Improving a minibinder against a DUF2017 protein, replacement by replacement

The starting design is a minibinder of three helices and 69 residues, which sits with its second helix against a DUF2017 domain-containing protein from Micromonospora. Every structure and outcome here is a prediction, and no binding measurements are involved.

Target sequence: MNIKDRIKNARPTTRTVRVWLGADLDLVDEYEAAVAALEEAQKPADSLAGNGSVTDAEQLVADLRARLDEFAVDFRLRGLDDLRYAQLLRDHPARVDAVGKTIEADESGWNRDTFPTALVRLAVVDPELDDEDWTALLGDDTTLGVLTSRQLDRLATVAFQLTRQIADIPF

Starting design: GIEELVALLLGIDDEEYRSIAQWFIYLLFSFQRARDDDDDDDDDDEDFEEFLEQLYEFLRRYREAQRRQ

A model of the two together, with the target as the first chain:
Amino acid sequence: MNIKDRIKNARPTTRTVRVWLGADLDLVDEYEAAVAALEEAQKPADSLAGNGSVTDAEQLVADLRARLDEFAVDFRLRGLDDLRYAQLLRDHPARVDAVGKTIEADESGWNRDTFPTALVRLAVVDPELDDEDWTALLGDDTTLGVLTSRQLDRLATVAFQLTRQIADIPF
Amino acid sequence: GIEELVALLLGIDDEEYRSIAQWFIYLLFSFQRARDDDDDDDDDDEDFEEFLEQLYEFLRRYREAQRRQ
């Protein structure tokens, strides 16, 4: 296989991030409470807790997890090449105050309000989304976005790791 | 506090570690903004503790790498 064929057949590394998209916060709270209650029911030392059967607690967790899984969306991400990453940085420079000092929020080195969303939009390869879809996910002046700040941070972190080729494995 | 951790991360000039240090700074401010929200959530505290464990492990490995050089 010659170098041209190797280049053509190369496959970029991707990762999948599962998000419970638009899940009702009450459902999430119920699930988390059920998990906490199961953990307490499994402790042998605290008989005063008044826990129910471990089997009942396990079933409740399973039922709530199944309901949450109906909201699951898998985002598949690919890192940006160096050209596109350099352009992204130029388009979203860290903001400065009146005396030219980088504002505290942007001390990471980029505009924290615009860089992470732009990075994620460029990195997501599945599902294939258009501008209206991204507005629904991220929101705008008139529409609340479906993604929470934590969900966006998770997606942005994976996109950044893939782009900078940072492994989860220790340095 | 957070300001002290940001100062440590800003001091990392090694090209190999600079990008991840920048991302840790970004995430530190993300957690600070979440904690300033009126709606406190115990899940945010657990996530922050796990994040801090990762950050301290990163700093430990960075210091170890610098000692070998």

Along that helix, the binder's S19, I20, Q22, W23, I25, Y26, F29, S30 and R33 face the target. They meet a loop running from E104 to D113, a helical surface from D153 to R164, and I166 just beyond it. Each design below is compared with the reference, the best design so far, which is initially the starting one. Replacements are always in the binder.

The first design combines L to F at position 27, R to H at position 33 and F to M at position 58, and the modelled interaction gets much weaker. In the reference, L27 grazes the target's T157, R33 forms a salt bridge with the target's D113, and F58 has no lasting contact. The new design cannot be placed reliably on the target. Added bulk at 27 or the lost charge at 33 could be responsible, but the effects cannot be separated.

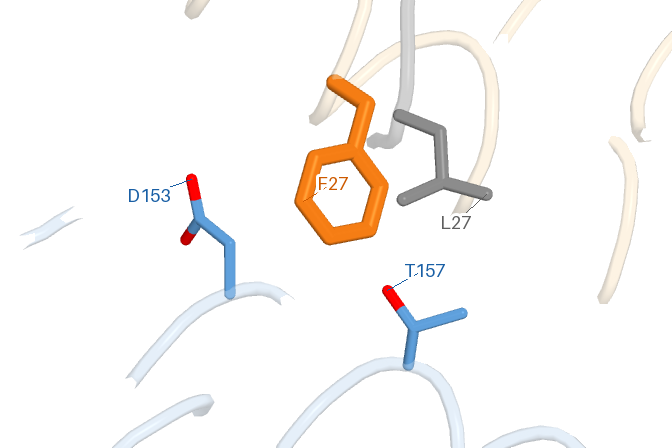
L to F at position 27 near the target's D153 and T157, with the old side chain gray, the new one orange and target residues blue. The close-ups each come from a single predicted structure, whose polar contacts are dashed; the discussion ignores those that don't recur across predictions.

With L to H at position 27, F to H at position 29 and D to S at position 43, the modelled interaction weakens. The histidines form hydrogen bonds, H27 with the target's T157 and H29 with its E107, and S43 removes a negative charge near the target's E32. However, F29 had rested against the target's E104, and the binder's S19 now loses its packing with F160. New hydrogen bonds need not be a net gain, since polar groups give up water to make them.

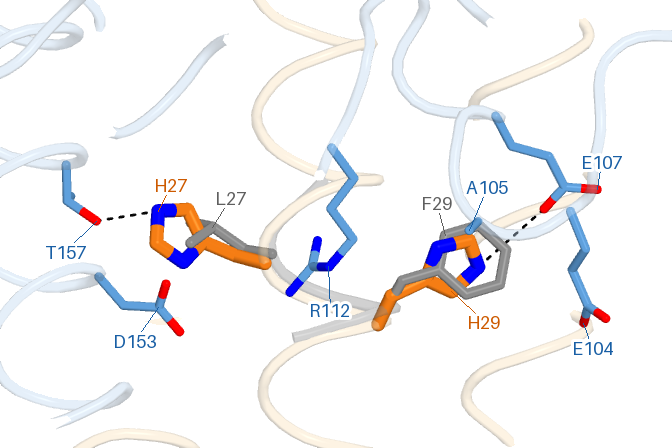
F to H at position 29 and L to H at position 27, with target residues including E104, E107 and T157.

Replacing I with Q at position 20 makes the modelled interaction stronger. Both side chains lie against the target's I166, so the contacts do not explain the gain. Glutamine may suit a partly exposed site, offering a nonpolar stem and a polar tip. This design becomes the reference.

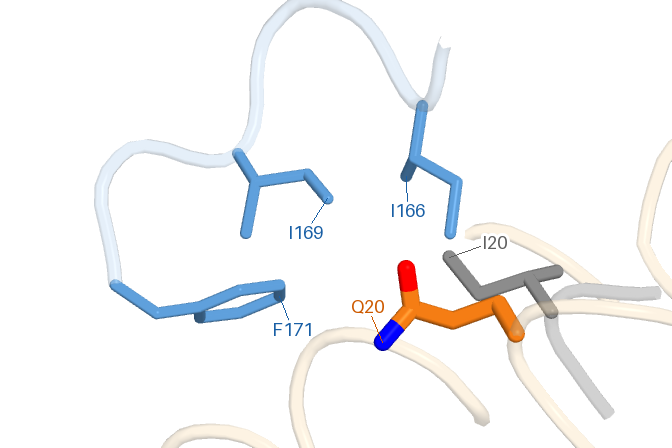
I to Q at position 20 beside the target's I166, I169 and F171.

Next comes S to G at position 30, which weakens the modelled interaction. The serine hydroxyl forms hydrogen bonds with the target's R112 and D153, whereas glycine only brushes R112. Losing those bonds is the likely cost, and glycine also tends to destabilize a helix.

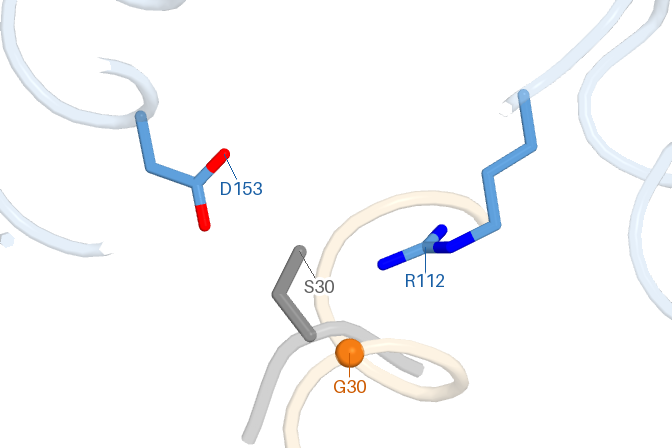
S to G at position 30 with the target's R112 and D153.

D to S at position 41 leaves the modelled interaction essentially unchanged. This position lies in a binder loop, and neither residue keeps up any contact with the target. The aspartate stays in the reference.

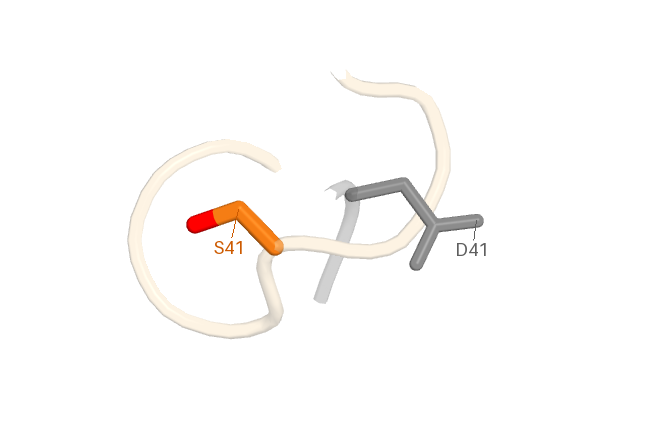
D to S at position 41, with no target residue near enough to be drawn.

After W to F at position 23, the modelled interaction is far weaker. Tryptophan nestles among the target's W110, A156, T157 and F160, and its ring NH can supply the hydrogen bond to T157. Phenylalanine is smaller and has no such donor, and no dependable bound arrangement emerges with it. The site appears to need more than just an aromatic ring.

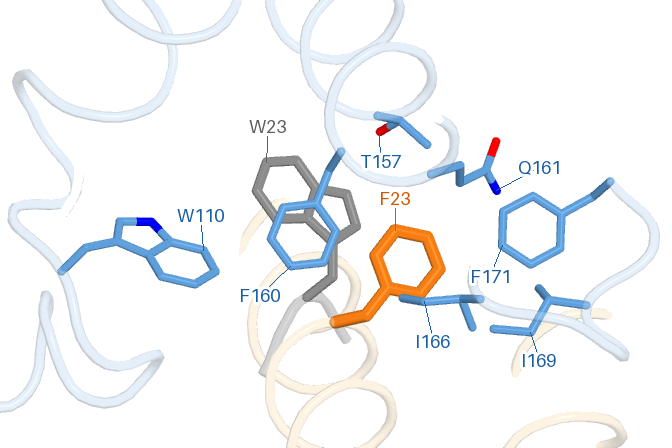
W to F at position 23 among target residues including W110, T157 and F160.

Changing I to S at position 25 also makes the modelled interaction much weaker. Isoleucine lies against E107 and S108 in the target's loop, and serine trades that packing for a hydrogen bond to S108. Other contacts shift too: the binder's Q20 leaves I166, and its S30 loses the bond to D153. The branched nonpolar side chain may help seat the whole helix.

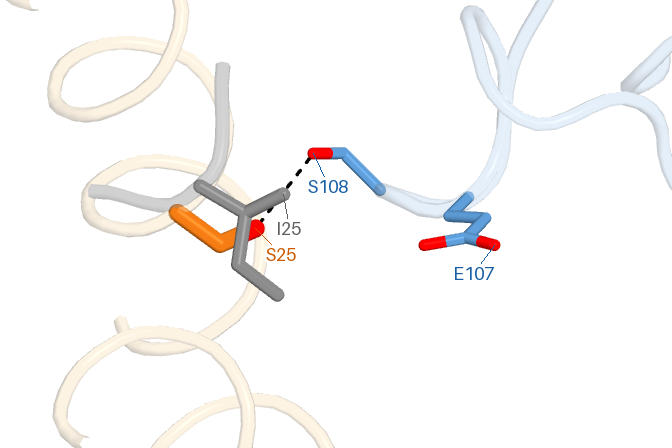
I to S at position 25 next to the target's E107 and S108.

The following design carries S to A at position 19, I to L at position 25 and Q to E at position 54. The modelled interaction weakens sharply. A19 still touches the target's F160 and R164 but lacks the serine's hydrogen bond to R164. L25 keeps the target's S108 and loses E107, while position 54 stays out of contact. The binder's Q20 and F29 also lose their packing. No single cause is isolated, although both designs that alter I25 lose its packing with E107, which suggests that its shape matters.

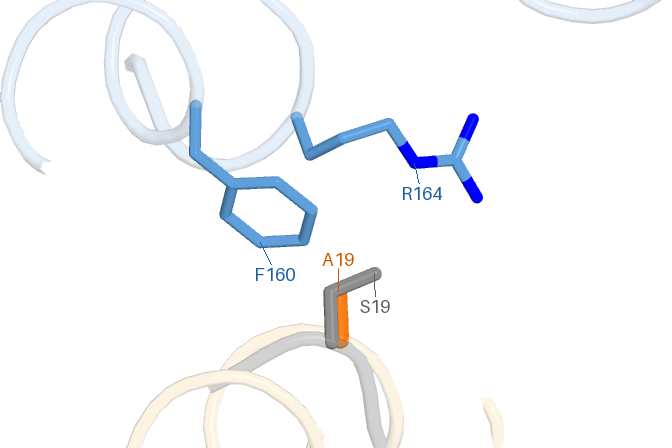
S to A at position 19 with the target's F160 and R164.

With Y to E at position 26, the modelled interaction becomes much weaker. Tyrosine reaches the target's W110, R112, P116 and D153, forming a hydrogen bond with D153 and another, through backbone, with R112. The glutamate design has no trustworthy placement. Glutamate probably fails to fill the space of the ring, and it would bring a negative charge toward D153.

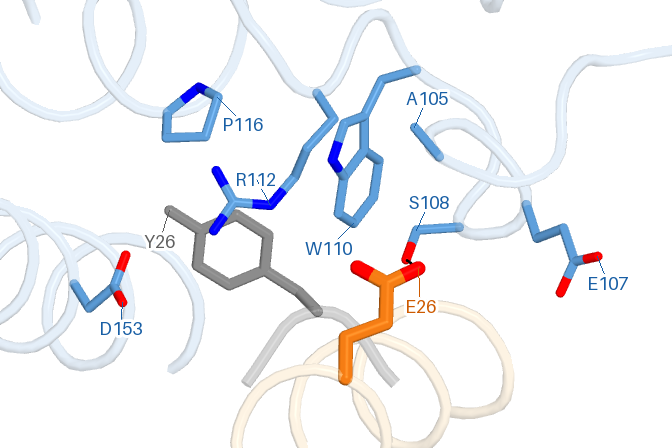
Y to E at position 26 amid target residues including W110, R112, P116 and D153.

V to H at position 6 makes no appreciable difference to the modelled interaction. Valine, on the first helix, only skims the target's E107, and histidine forms a hydrogen bond with it. The binder's L10 and F29 gain some packing, while its D47 loses contact with R150. A bond at the rim may be worth little when water competes for it. The replacement is not kept.

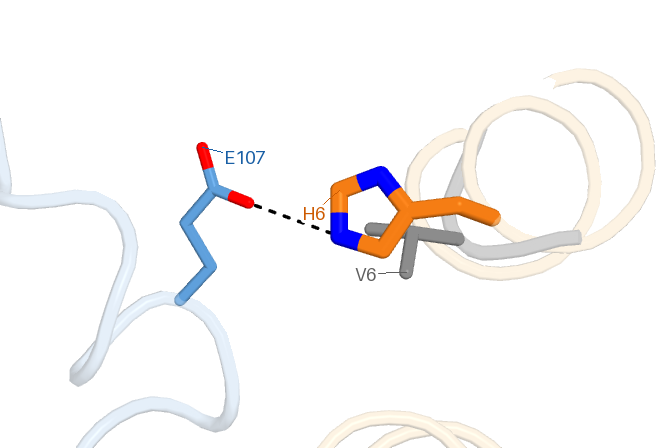
V to H at position 6 beside the target's E107.

Together, L to K at position 10, F to R at position 29 and D to G at position 43 leave the modelled interaction about level. K10 and R29 both form salt bridges with the target's E107, replacing a glancing contact from L10 and the packing of F29 against E104. G43 removes a negative charge near the target's D29, but the binder's S19 loses touch with R164. Gains and losses may cancel, and the reference stands.

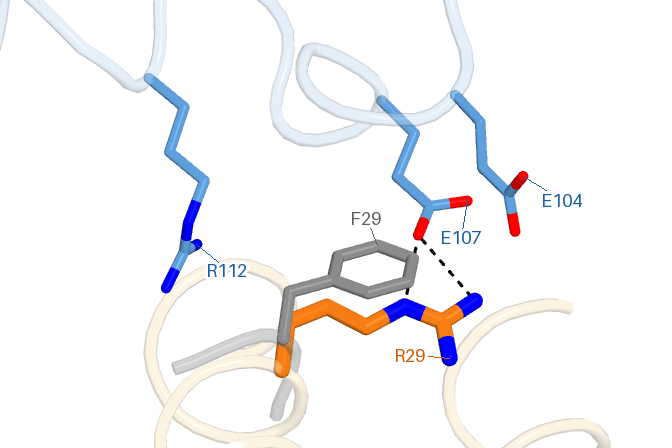
F to R at position 29 with the target's E104, E107 and R112.

L to R at position 27 gives a weaker modelled interaction. Leucine lightly touches the target's D153 and T157, and arginine only grazes T157, making no salt bridge with D153. Meanwhile the binder's W23 loses its hydrogen bond to T157, and S19 and Q20 lose packing. Phenylalanine, histidine and arginine here have all appeared in weaker designs, so larger side chains may disturb their neighbours, though only arginine is tested alone.

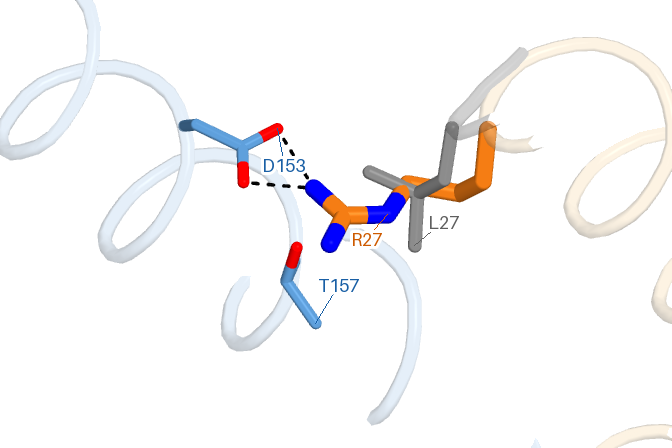
L to R at position 27 near the target's D153 and T157.

When Q to G at position 20, Q to F at position 22 and R to M at position 33 are combined, the modelled interaction gets far weaker. The design has no credible placement. In the reference, Q20 leans on the target's I166, R33 lies near the like-charged R112, and Q22 fits against S108 and W110 with a hydrogen bond to the S108 backbone. Phenylalanine cannot make that bond and glycine has no side chain to pack, but the blame cannot be apportioned.

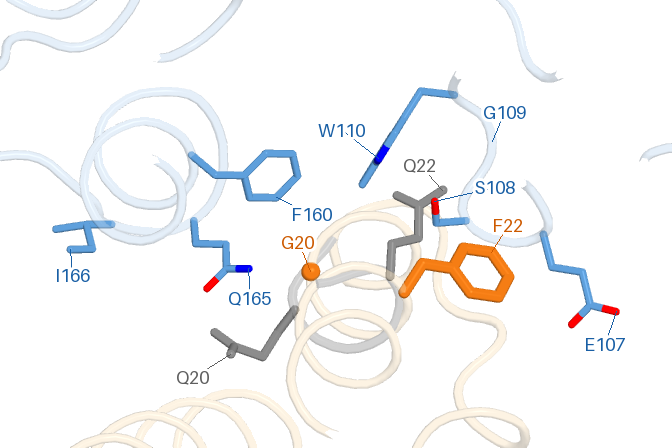
Q to F at position 22 and Q to G at position 20, with target residues including S108, W110 and I166.

Another design brings together E to A at position 50, Q to S at position 54 and R to K at position 61, all on the third helix, and the modelled interaction gets stronger. Previously, of these positions only R61 touched the target, at P170. Now S54 rests against that proline, A50 brushes it and K61 is clear of the target. The binder's Q20 gains a hydrogen bond to the backbone of A167, and its W23 adds packing with I166 and I169. Smaller side chains may let the target's C-terminal tail settle closer, though no replacement can be credited alone. All three enter the new reference.

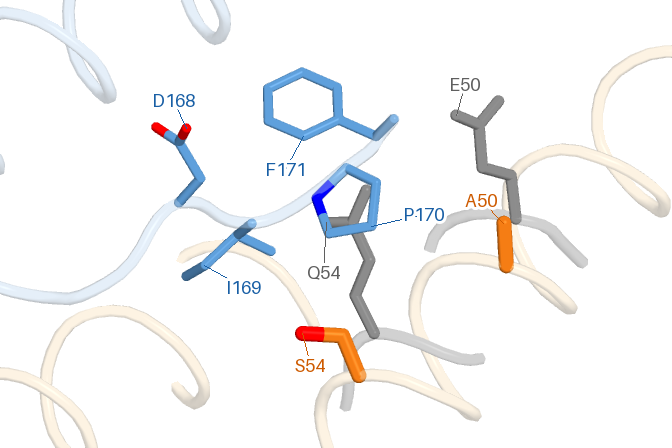
Q to S at position 54 and E to A at position 50 beside the target's D168, I169, P170 and F171.

With S to P at position 19, the modelled interaction holds about steady. Proline keeps the packing against the target's F160 and R164 without the hydrogen bond to R164, and the binder's R33 regains its salt bridge with D113. The serine's bond therefore seems dispensable, which makes A19 a less likely cause of the earlier decline. The reference retains serine.

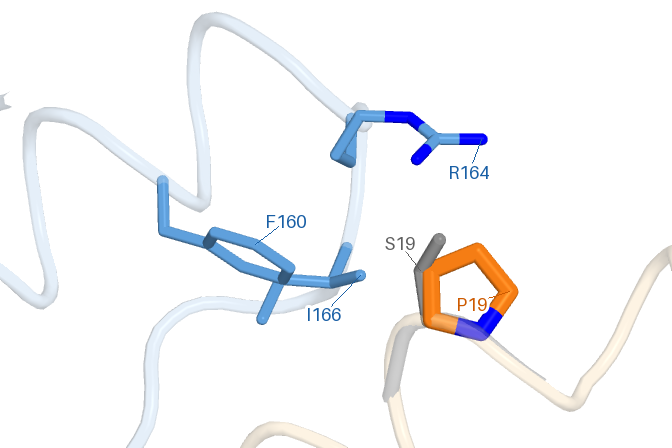
S to P at position 19 with the target's F160, R164 and I166.

Combining W to F at position 23, S to R at position 30 and D to G at position 43 weakens the modelled interaction greatly. No reliable complex is predicted. The design gives up the tryptophan, whose contacts now extend to the target's I166 and I169, and puts a long, positive side chain where serine bonded to the target's R112 and D153. Removing D43 from near the target's acidic D29 and E32 does not rescue it. Phenylalanine at 23 was very damaging alone, so it may be enough to explain this result.

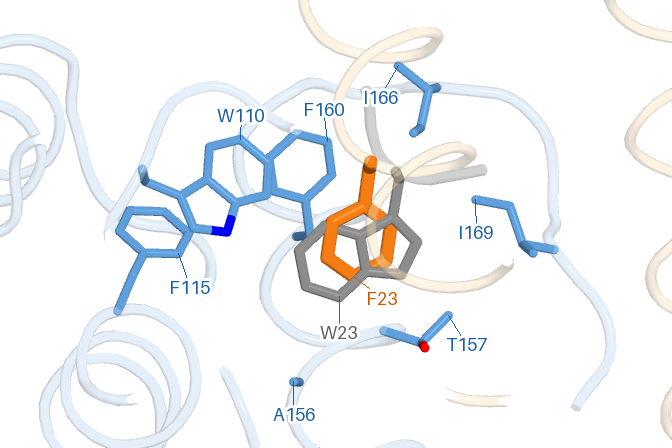
W to F at position 23 surrounded by target residues including W110, T157, F160 and I169.

The best design overall carries I to Q at position 20, E to A at position 50, Q to S at position 54 and R to K at position 61. Its modelled interaction is much stronger than that of the starting design, and its interface is predicted with confidence.

Final design: GIEELVALLLGIDDEEYRSQAQWFIYLLFSFQRARDDDDDDDDDDEDFEAFLESLYEFLRKYREAQRRQ

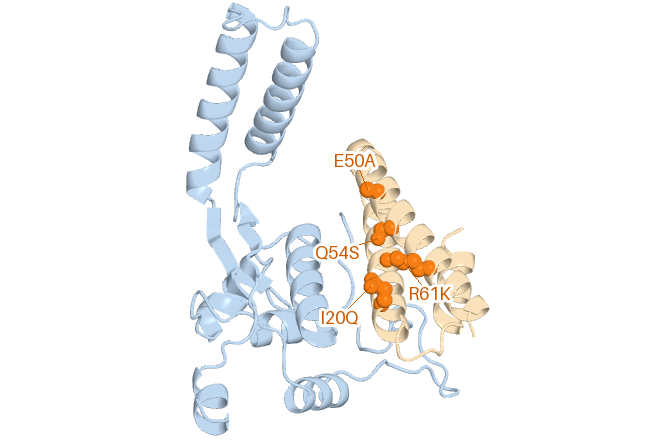
The final complex, with the target pale blue, the binder pale orange and the side chains that differ from the start as orange spheres.

For this target, the predictions favor a binder helix anchored by tryptophan at 23, among the target's W110, T157 and F160, and tyrosine at 26, reaching R112 and D153. Around these anchors they favor isoleucine at 25 against the target's loop, a small hydrogen-bonding serine at 30, leucine at 27 and glutamine at 20. Glutamine at 22 also seems worth keeping, though it is never changed alone. Small residues at 50 and 54 appear, as part of a combined change, to suit the target's tail, where I169, P170 and F171 meet the binder's F24, L27, F31, F51 and S54.

The predictions argue against shrinking either aromatic anchor, stripping the side chain from position 30 or putting a bulky charged residue at 27. Positions 6, 19 and 41 tolerate the single replacements tried, but extra hydrogen bonds or salt bridges to the target's E107 bring no net predicted gain in these designs, and they are best not pursued at the expense of the central packing.